# Side-chain edits in a nanobody against a Vitreimonas copper-binding protein

The target was a copper-binding protein from Vitreimonas sp., possibly a single domain of it.

Target sequence: VPQSAEGVGVVRAIDARNNRITIAHEPIPALGWPSMVMAFQVHSADLLTGIAVGNRVNFTLVNHNGQPMVSALQAQR

Starting nanobody, numbered sequentially along the chain: QVQLVESGGGLVQAGGSLRLSCAASGFTSGILMMAWYRQAPGKEREWVAAIIVSDGDTKYADSVKGRFTISRDNAKNTVYLQMNSLKPEDTAVYYCYVNDWRGYWGQGTQVTVSA

Backbone model:
Amino acid sequence: VPQSAEGVGVVRAIDARNNRITIAHEPIPALGWPSMVMAFQVHSADLLTGIAVGNRVNFTLVNHNGQPMVSALQAQR
Amino acid sequence: QVQLVESGGGLVQAGGSLRLSCAASGFTSGILMMAWYRQAPGKEREWVAAIIVSDGDTKYADSVKGRFTISRDNAKNTVYLQMNSLKPEDTAVYYCYVNDWRGYWGQGTQVTVSA
Repeated sequence: VPQSAEGVGVVRAIDARNNRITIAHEPIPALGWPSMVMAFQVHSADLLTGIAVGNRVNFTLVNHNGQPMVSALQAQR
Repeated sequence: QVQLVESGGGLVQAGGSLRLSCAASGFTSGILMMAWYRQAPGKEREWVAAIIVSDGDTKYADSVKGRFTISRDNAKNTVYLQMNSLKPEDTAVYYCYVNDWRGYWGQGTQVTVSA
């Protein structure tokens, strides 16, 4: 099973105080994930720079001790 | 090692109720979300309801909001779907979905709602 995967979705909420982002994402077949609305920890606050609710984003998830963590995050143009 | 065992499906008249259960075992820790999906003949599988394990938040598809309730038993890793005010349009195979890092599907349980 892969230890990272890429996703696409729309940002529904940002909790910058806790480095969390909520994304309504499209399926991630490599993990067996359907479309979902999920909250993720973000690796560092720097990743949230320039990201707003309503943005469509590309992101990378990594398996951090069984917990998904966003390790890369970019707004689509 | 992971097993999902669904039960509770059946035939019911419109306006009736059913309660689906899904017992999840073989997860070590870190279940993130438990959910129900359904698939009617000739249609794509669609999301029905979800519960987020970390905070207990629940979400529902508009077509079932107010009629269906998702819940879970923390001690047993069992998720339930209480289905009230059933309609013929709810007829489908209902699938339990559970994830940790990977997603897992149950075998499905048939729900048939007659007019």

All structures and effects on binding described here were predicted computationally, and none was measured.

## 1. Mutant W101H

W101, in the binder's CDR3, packed against target Q3, S4, L31, L61, V62, N63 and P68 and made hydrogen bonds with P2 and W33. With histidine in its place, predicted binding was greatly diminished, and the starting design remained the incumbent. No reliable pose emerged. The smaller, more polar ring probably could not fill the site occupied by the indole.

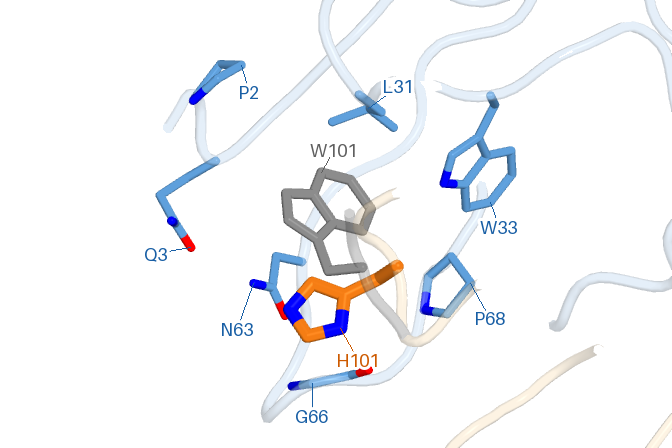
W101H overlaid on the earlier pose, with the old side chain gray, the new one orange and target residues, including P2, L31, W33 and P68, blue. Dashes in these pictures mark polar contacts in a single prediction; the description keeps to bonds found in a majority of the models.

## 2. Mutant Y97V

Binder Y97, also in CDR3, lay against target P34 and hydrogen-bonded to the backbone of G32. Y97V was predicted to reduce affinity sharply and was discarded. The complex could not be modelled with confidence, perhaps because valine has neither a flat ring to lay against proline nor a hydroxyl to reach the backbone.

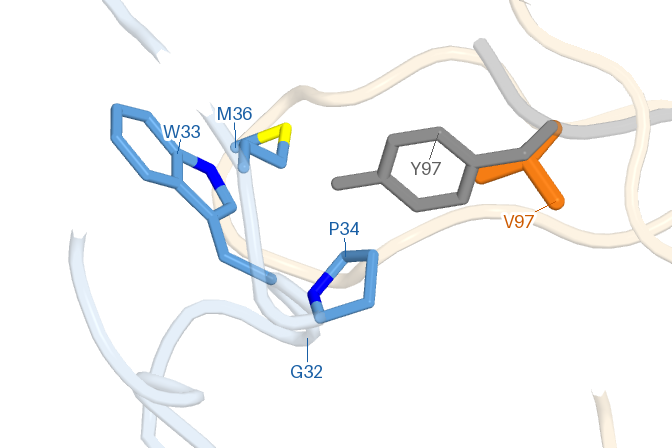
Y97V overlaid on the earlier pose beside target G32, W33, P34 and M36.

## 3. Mutant Y97A

The same binder tyrosine, in contact with target G32 and P34, was shortened to alanine. This greatly weakened predicted binding, and the incumbent stood. Again the pose was uncertain. Since a methyl group is unlikely to clash, the result pointed to the loss of tyrosine's contacts as the cause.

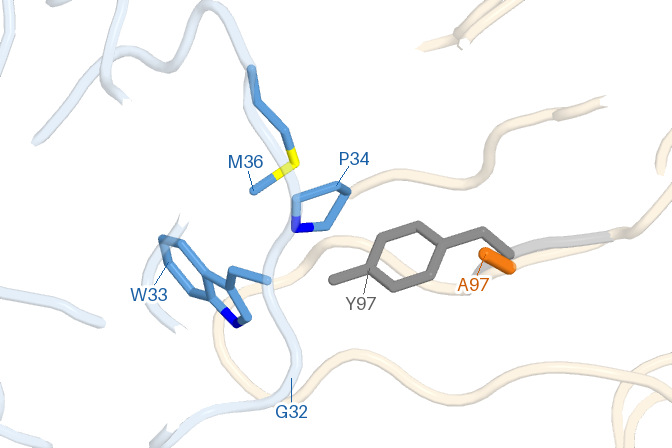
Y97A overlaid on the earlier pose beside target G32, W33, P34 and M36.

## 4. Mutant L32W

In CDR1, binder L32 touched only target P68. Given tryptophan here, the binder was expected to bind better, and L32W became the incumbent.

The indole kept P68 and also reached target W33, M38, F40 and Q67. Binder M33 shifted from target M36 to M38, while binder N99 came to rest on target W33. The large ring apparently covered a mostly hydrophobic patch that leucine had left unused.

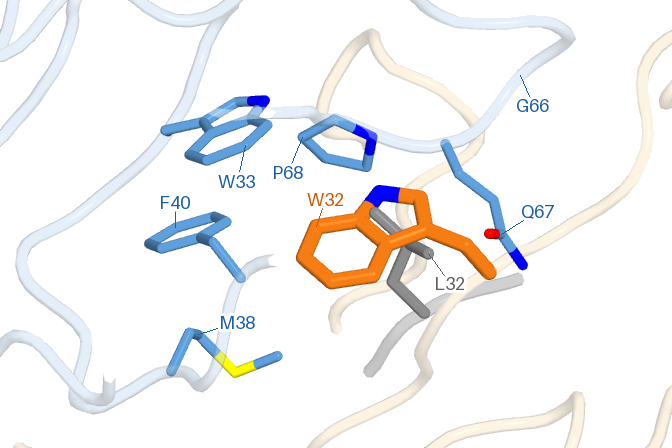
L32W among target W33, M38, F40, Q67 and P68.

## 5. Mutant N99I

Binder N99, in CDR3, rested on target W33. On its replacement with isoleucine, predicted binding was diminished, so the edit was dropped.

Isoleucine touched both W33 and M36 of the target. Binder M33 also met target M36, binder W47 met target V37, and binder D55 formed a salt bridge with target R20. These added contacts did not explain the decline.

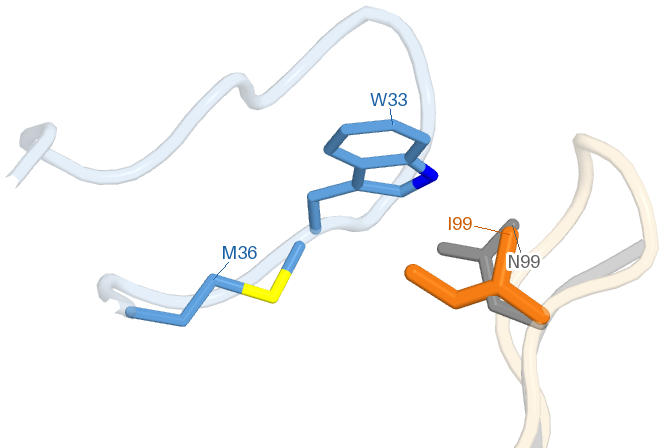
N99I beside target W33 and M36.

## 6. Mutant W32V

The incumbent's W32 spanned target W33, M38, F40, Q67 and P68. Valine at this position was a strongly affinity-reducing change in the prediction and was not retained.

It still touched target M38, Q67 and P68, and binder M33 regained target M36, but the aromatic W33 and F40 were out of reach. Hydrophobic character without size seemed insufficient.

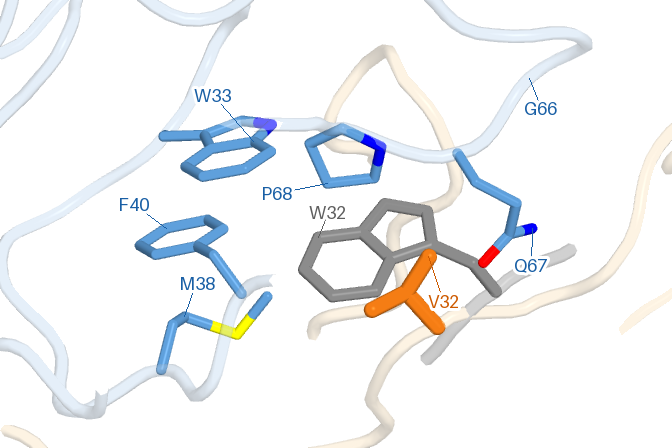
W32V among target W33, M38, F40, Q67 and P68.

## 7. Mutant W32Y

Tyrosine next replaced binder W32 on the patch running from target W33 and F40 to P68. The edit weakened predicted binding, and tryptophan stayed.

Tyrosine packed against target M38, Q67 and P68 and hydrogen-bonded to the backbone of A39. The binder's W47 and D55 also engaged target V37 and R20, respectively. As with valine, however, target W33 and F40 were lost. The ring and its hydrogen bond may have softened the penalty, but evidently did not replace the indole's breadth.

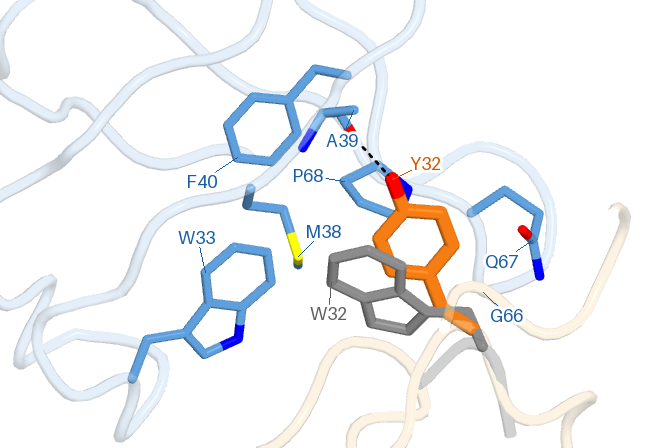
W32Y among target W33, M38, A39, F40, Q67 and P68.

## 8. Mutant Y97Q

Binder Y97, which in this incumbent simply packed against target P34, was changed to glutamine. The mutant was expected to bind far worse and was set aside. It had no dependable pose. Glutamine offers length and hydrogen bonding, so this result, together with those for valine and alanine, suggested that the aromatic ring mattered.

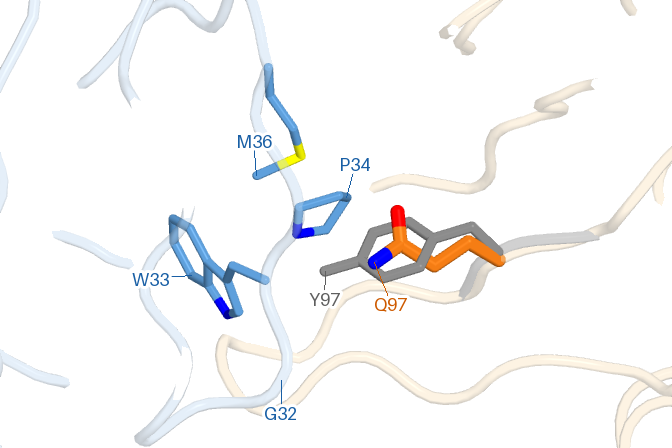
Y97Q overlaid on the earlier pose beside target G32, W33, P34 and M36.

## 9. Mutant G103W

G103, in the binder's CDR3, made a backbone-to-backbone hydrogen bond with target L31, a helical residue. With tryptophan here, predicted binding was severely diminished, and the incumbent was unchanged. No convincing placement was found. The main chains approached closely at this point, probably leaving no room for an indole.

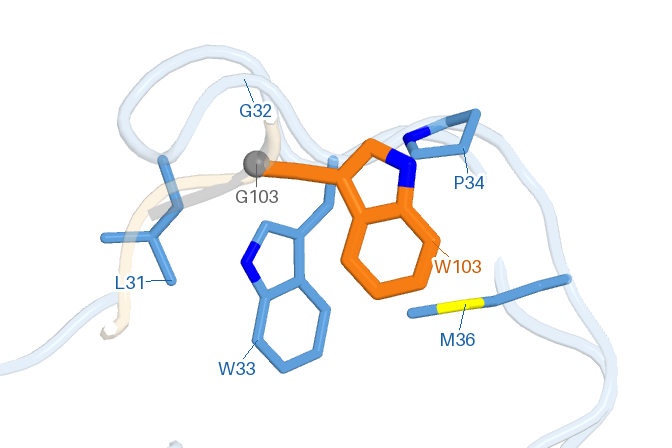
G103W near target L31, G32, W33, P34 and M36.

## 10. Mutant G103S

The same binder glycine, bonded to the backbone of target L31, was replaced with serine. The change was predicted to enhance affinity, making L32W+G103S the incumbent.

Serine hydrogen-bonded to the backbone of target G32. Elsewhere, binder W47 gained target M36 and V37 and binder D55 paired with target R20, while binder W101 lost target S4. A small hydroxyl-bearing side chain plausibly fitted where tryptophan could not and made use of an available backbone partner.

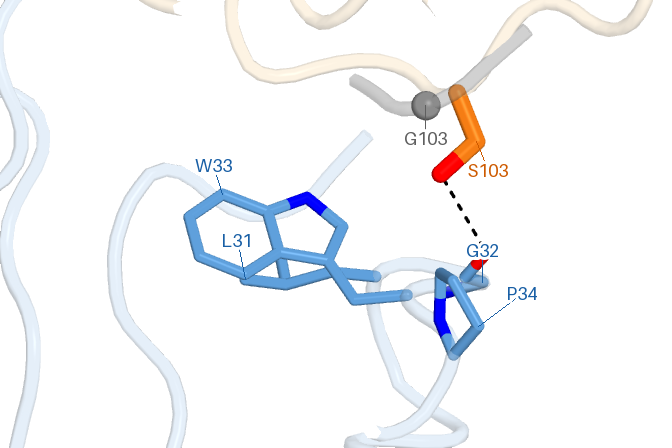
G103S beside target L31, G32, W33 and P34.

## 11. Mutant G30S

Binder G30, in CDR1, only grazed target G66. G30S left predicted binding essentially unchanged and was not carried forward. The serine made no persistent contact with the target, so it presumably had little to add or disturb.

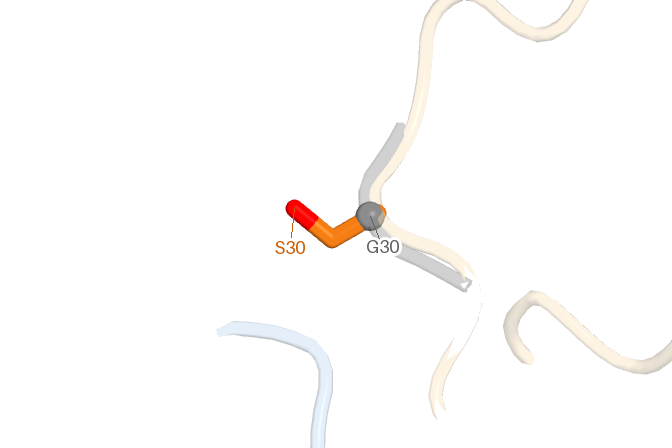
G30S, with no target residue near enough to be drawn.

## 12. Mutant D57R

Binder D57, in CDR2, formed a salt bridge with target R20. Given arginine instead, the binder was expected to bind worse, and aspartate was kept. The new arginine packed against R20, bringing positive charges together. Exchanging attraction for repulsion was the likely cost.

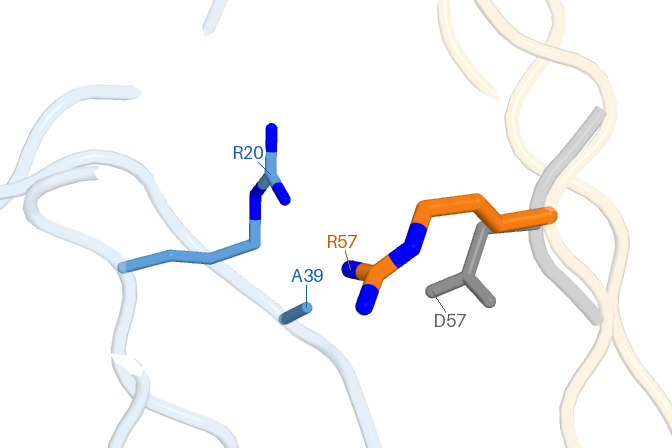
D57R near target R20 and A39.

## 13. Mutant D100S

D100, next to W101 in the binder's CDR3, had no lasting contact with the target. With serine there, predicted binding was enhanced, and L32W+D100S+G103S became the incumbent.

Serine itself merely brushed target G66, but the interface adjusted around it. Binder G30 made a backbone-to-backbone hydrogen bond with target N65, binder W32 packed against target Q67, and binder K59 bonded to the backbone of target V37. Binder Y37 lost a bond to the backbone of target S35, and binder W47 left target M36 and V37. The benefit was probably indirect: removing an unpartnered charge may have let the loops settle more favorably.

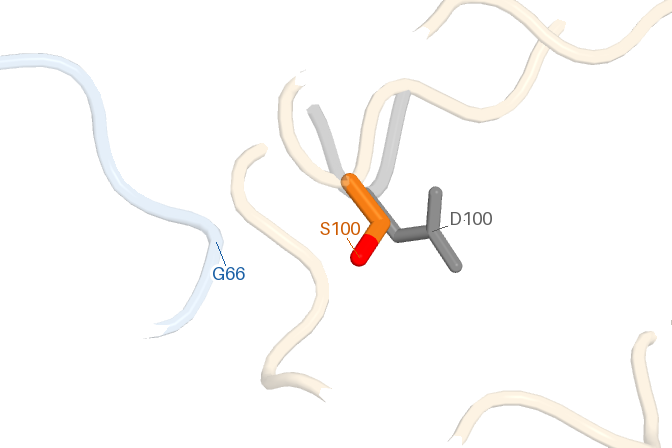
D100S beside target G66.

## 14. Mutant G30P

Binder G30 now shared a backbone hydrogen bond with N65, in a target loop. G30P was predicted to reduce affinity and was rejected. Proline packed against N65, but the bond was gone. Since serine had been tolerated in an earlier incumbent, the likely difficulty was proline's rigid backbone or its lack of an amide hydrogen.

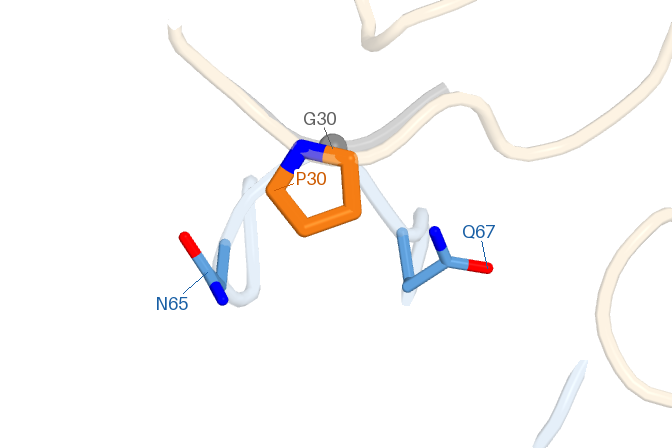
G30P beside target N65 and Q67.

## 15. Mutant N99G

Binder N99, still resting on target W33, was reduced to glycine. This greatly weakened predicted binding, and asparagine remained. The pose could not be established. Glycine removed the packing and may have loosened the loop carrying binder W101. As isoleucine had also fared worse, asparagine's particular shape or polarity seemed to suit the position.

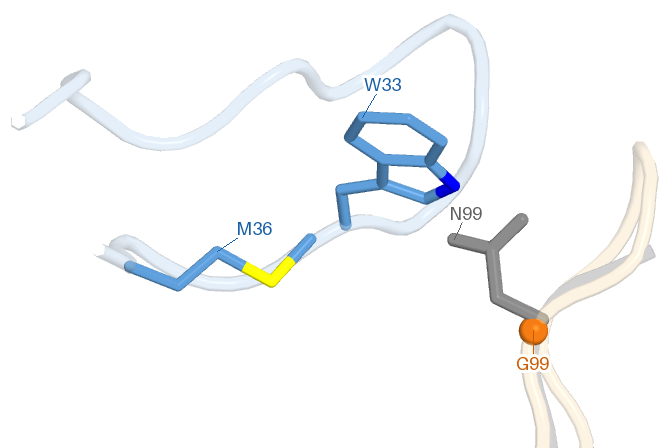
N99G near target W33 and M36.

## 16. Mutant W32L

Binder W32, which covered target W33, M38, F40, Q67 and P68, was returned to leucine with both serine edits present. The mutant was expected to bind far worse, so the incumbent was retained.

Leucine reached only target P68. Binder G30 and K59 lost their hydrogen bonds, and binder W101 lost target S4. Binder Y37, Y97 and W101 gained contacts with target S35, M36 and W33, respectively, which apparently did not compensate. The indole seemed to hold the neighboring interface in place as well as covering its own patch.

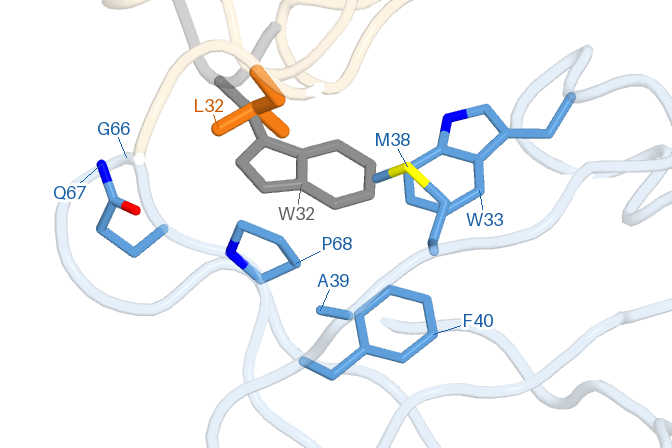
W32L among target W33, M38, F40, Q67 and P68.

## 17. Mutant I31P

Binder I31, in CDR1, made only glancing contact with target Q67. With proline here, predicted binding was greatly diminished, and the edit was discarded.

Proline had no stable target contact. Binder G30 and K59 lost their hydrogen bonds and binder M33 left target M38, although binder Y37, W47 and I52 picked up target S35, V37 and M38, respectively. Because isoleucine had touched so little, a distorted CDR1 backbone was the more plausible cause.

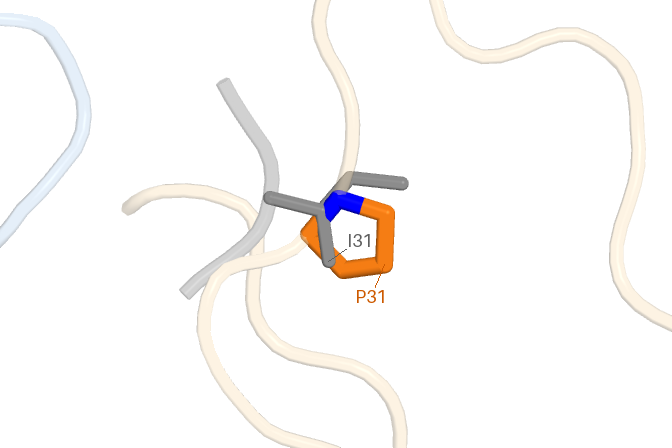
I31P, with no target residue near enough to be drawn.

## What the predictions favor

The best design was L32W+D100S+G103S, which had a confidently modelled interface and was predicted to bind far better than the starting nanobody.

Final sequence: QVQLVESGGGLVQAGGSLRLSCAASGFTSGIWMMAWYRQAPGKEREWVAAIIVSDGDTKYADSVKGRFTISRDNAKNTVYLQMNSLKPEDTAVYYCYVNSWRSYWGQGTQVTVSA

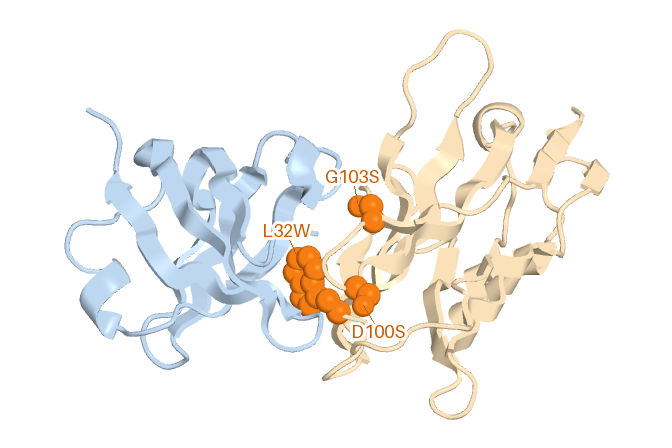
The whole final complex, with the target pale blue, the binder pale orange and the side chains that differ from the start as orange spheres.

The predictions favored an interface carried by aromatic binder residues: W101 in the site lined by target L31, L61, V62 and P68, W32 across target W33, M38, F40 and P68, and Y97 against target P34. Every smaller replacement tried at these positions fared worse. Framework Y37 and W105 also packed against target P34, but were not varied.

Around these anchors, the models preferred small or polar binder residues: serine at 103 to bond with the backbone of target G32, serine over aspartate at 100, and asparagine at 99 against target W33. They disfavored great bulk at binder position 103, isoleucine or glycine at 99, proline at 30 or 31, and a positive charge at 57 facing target R20.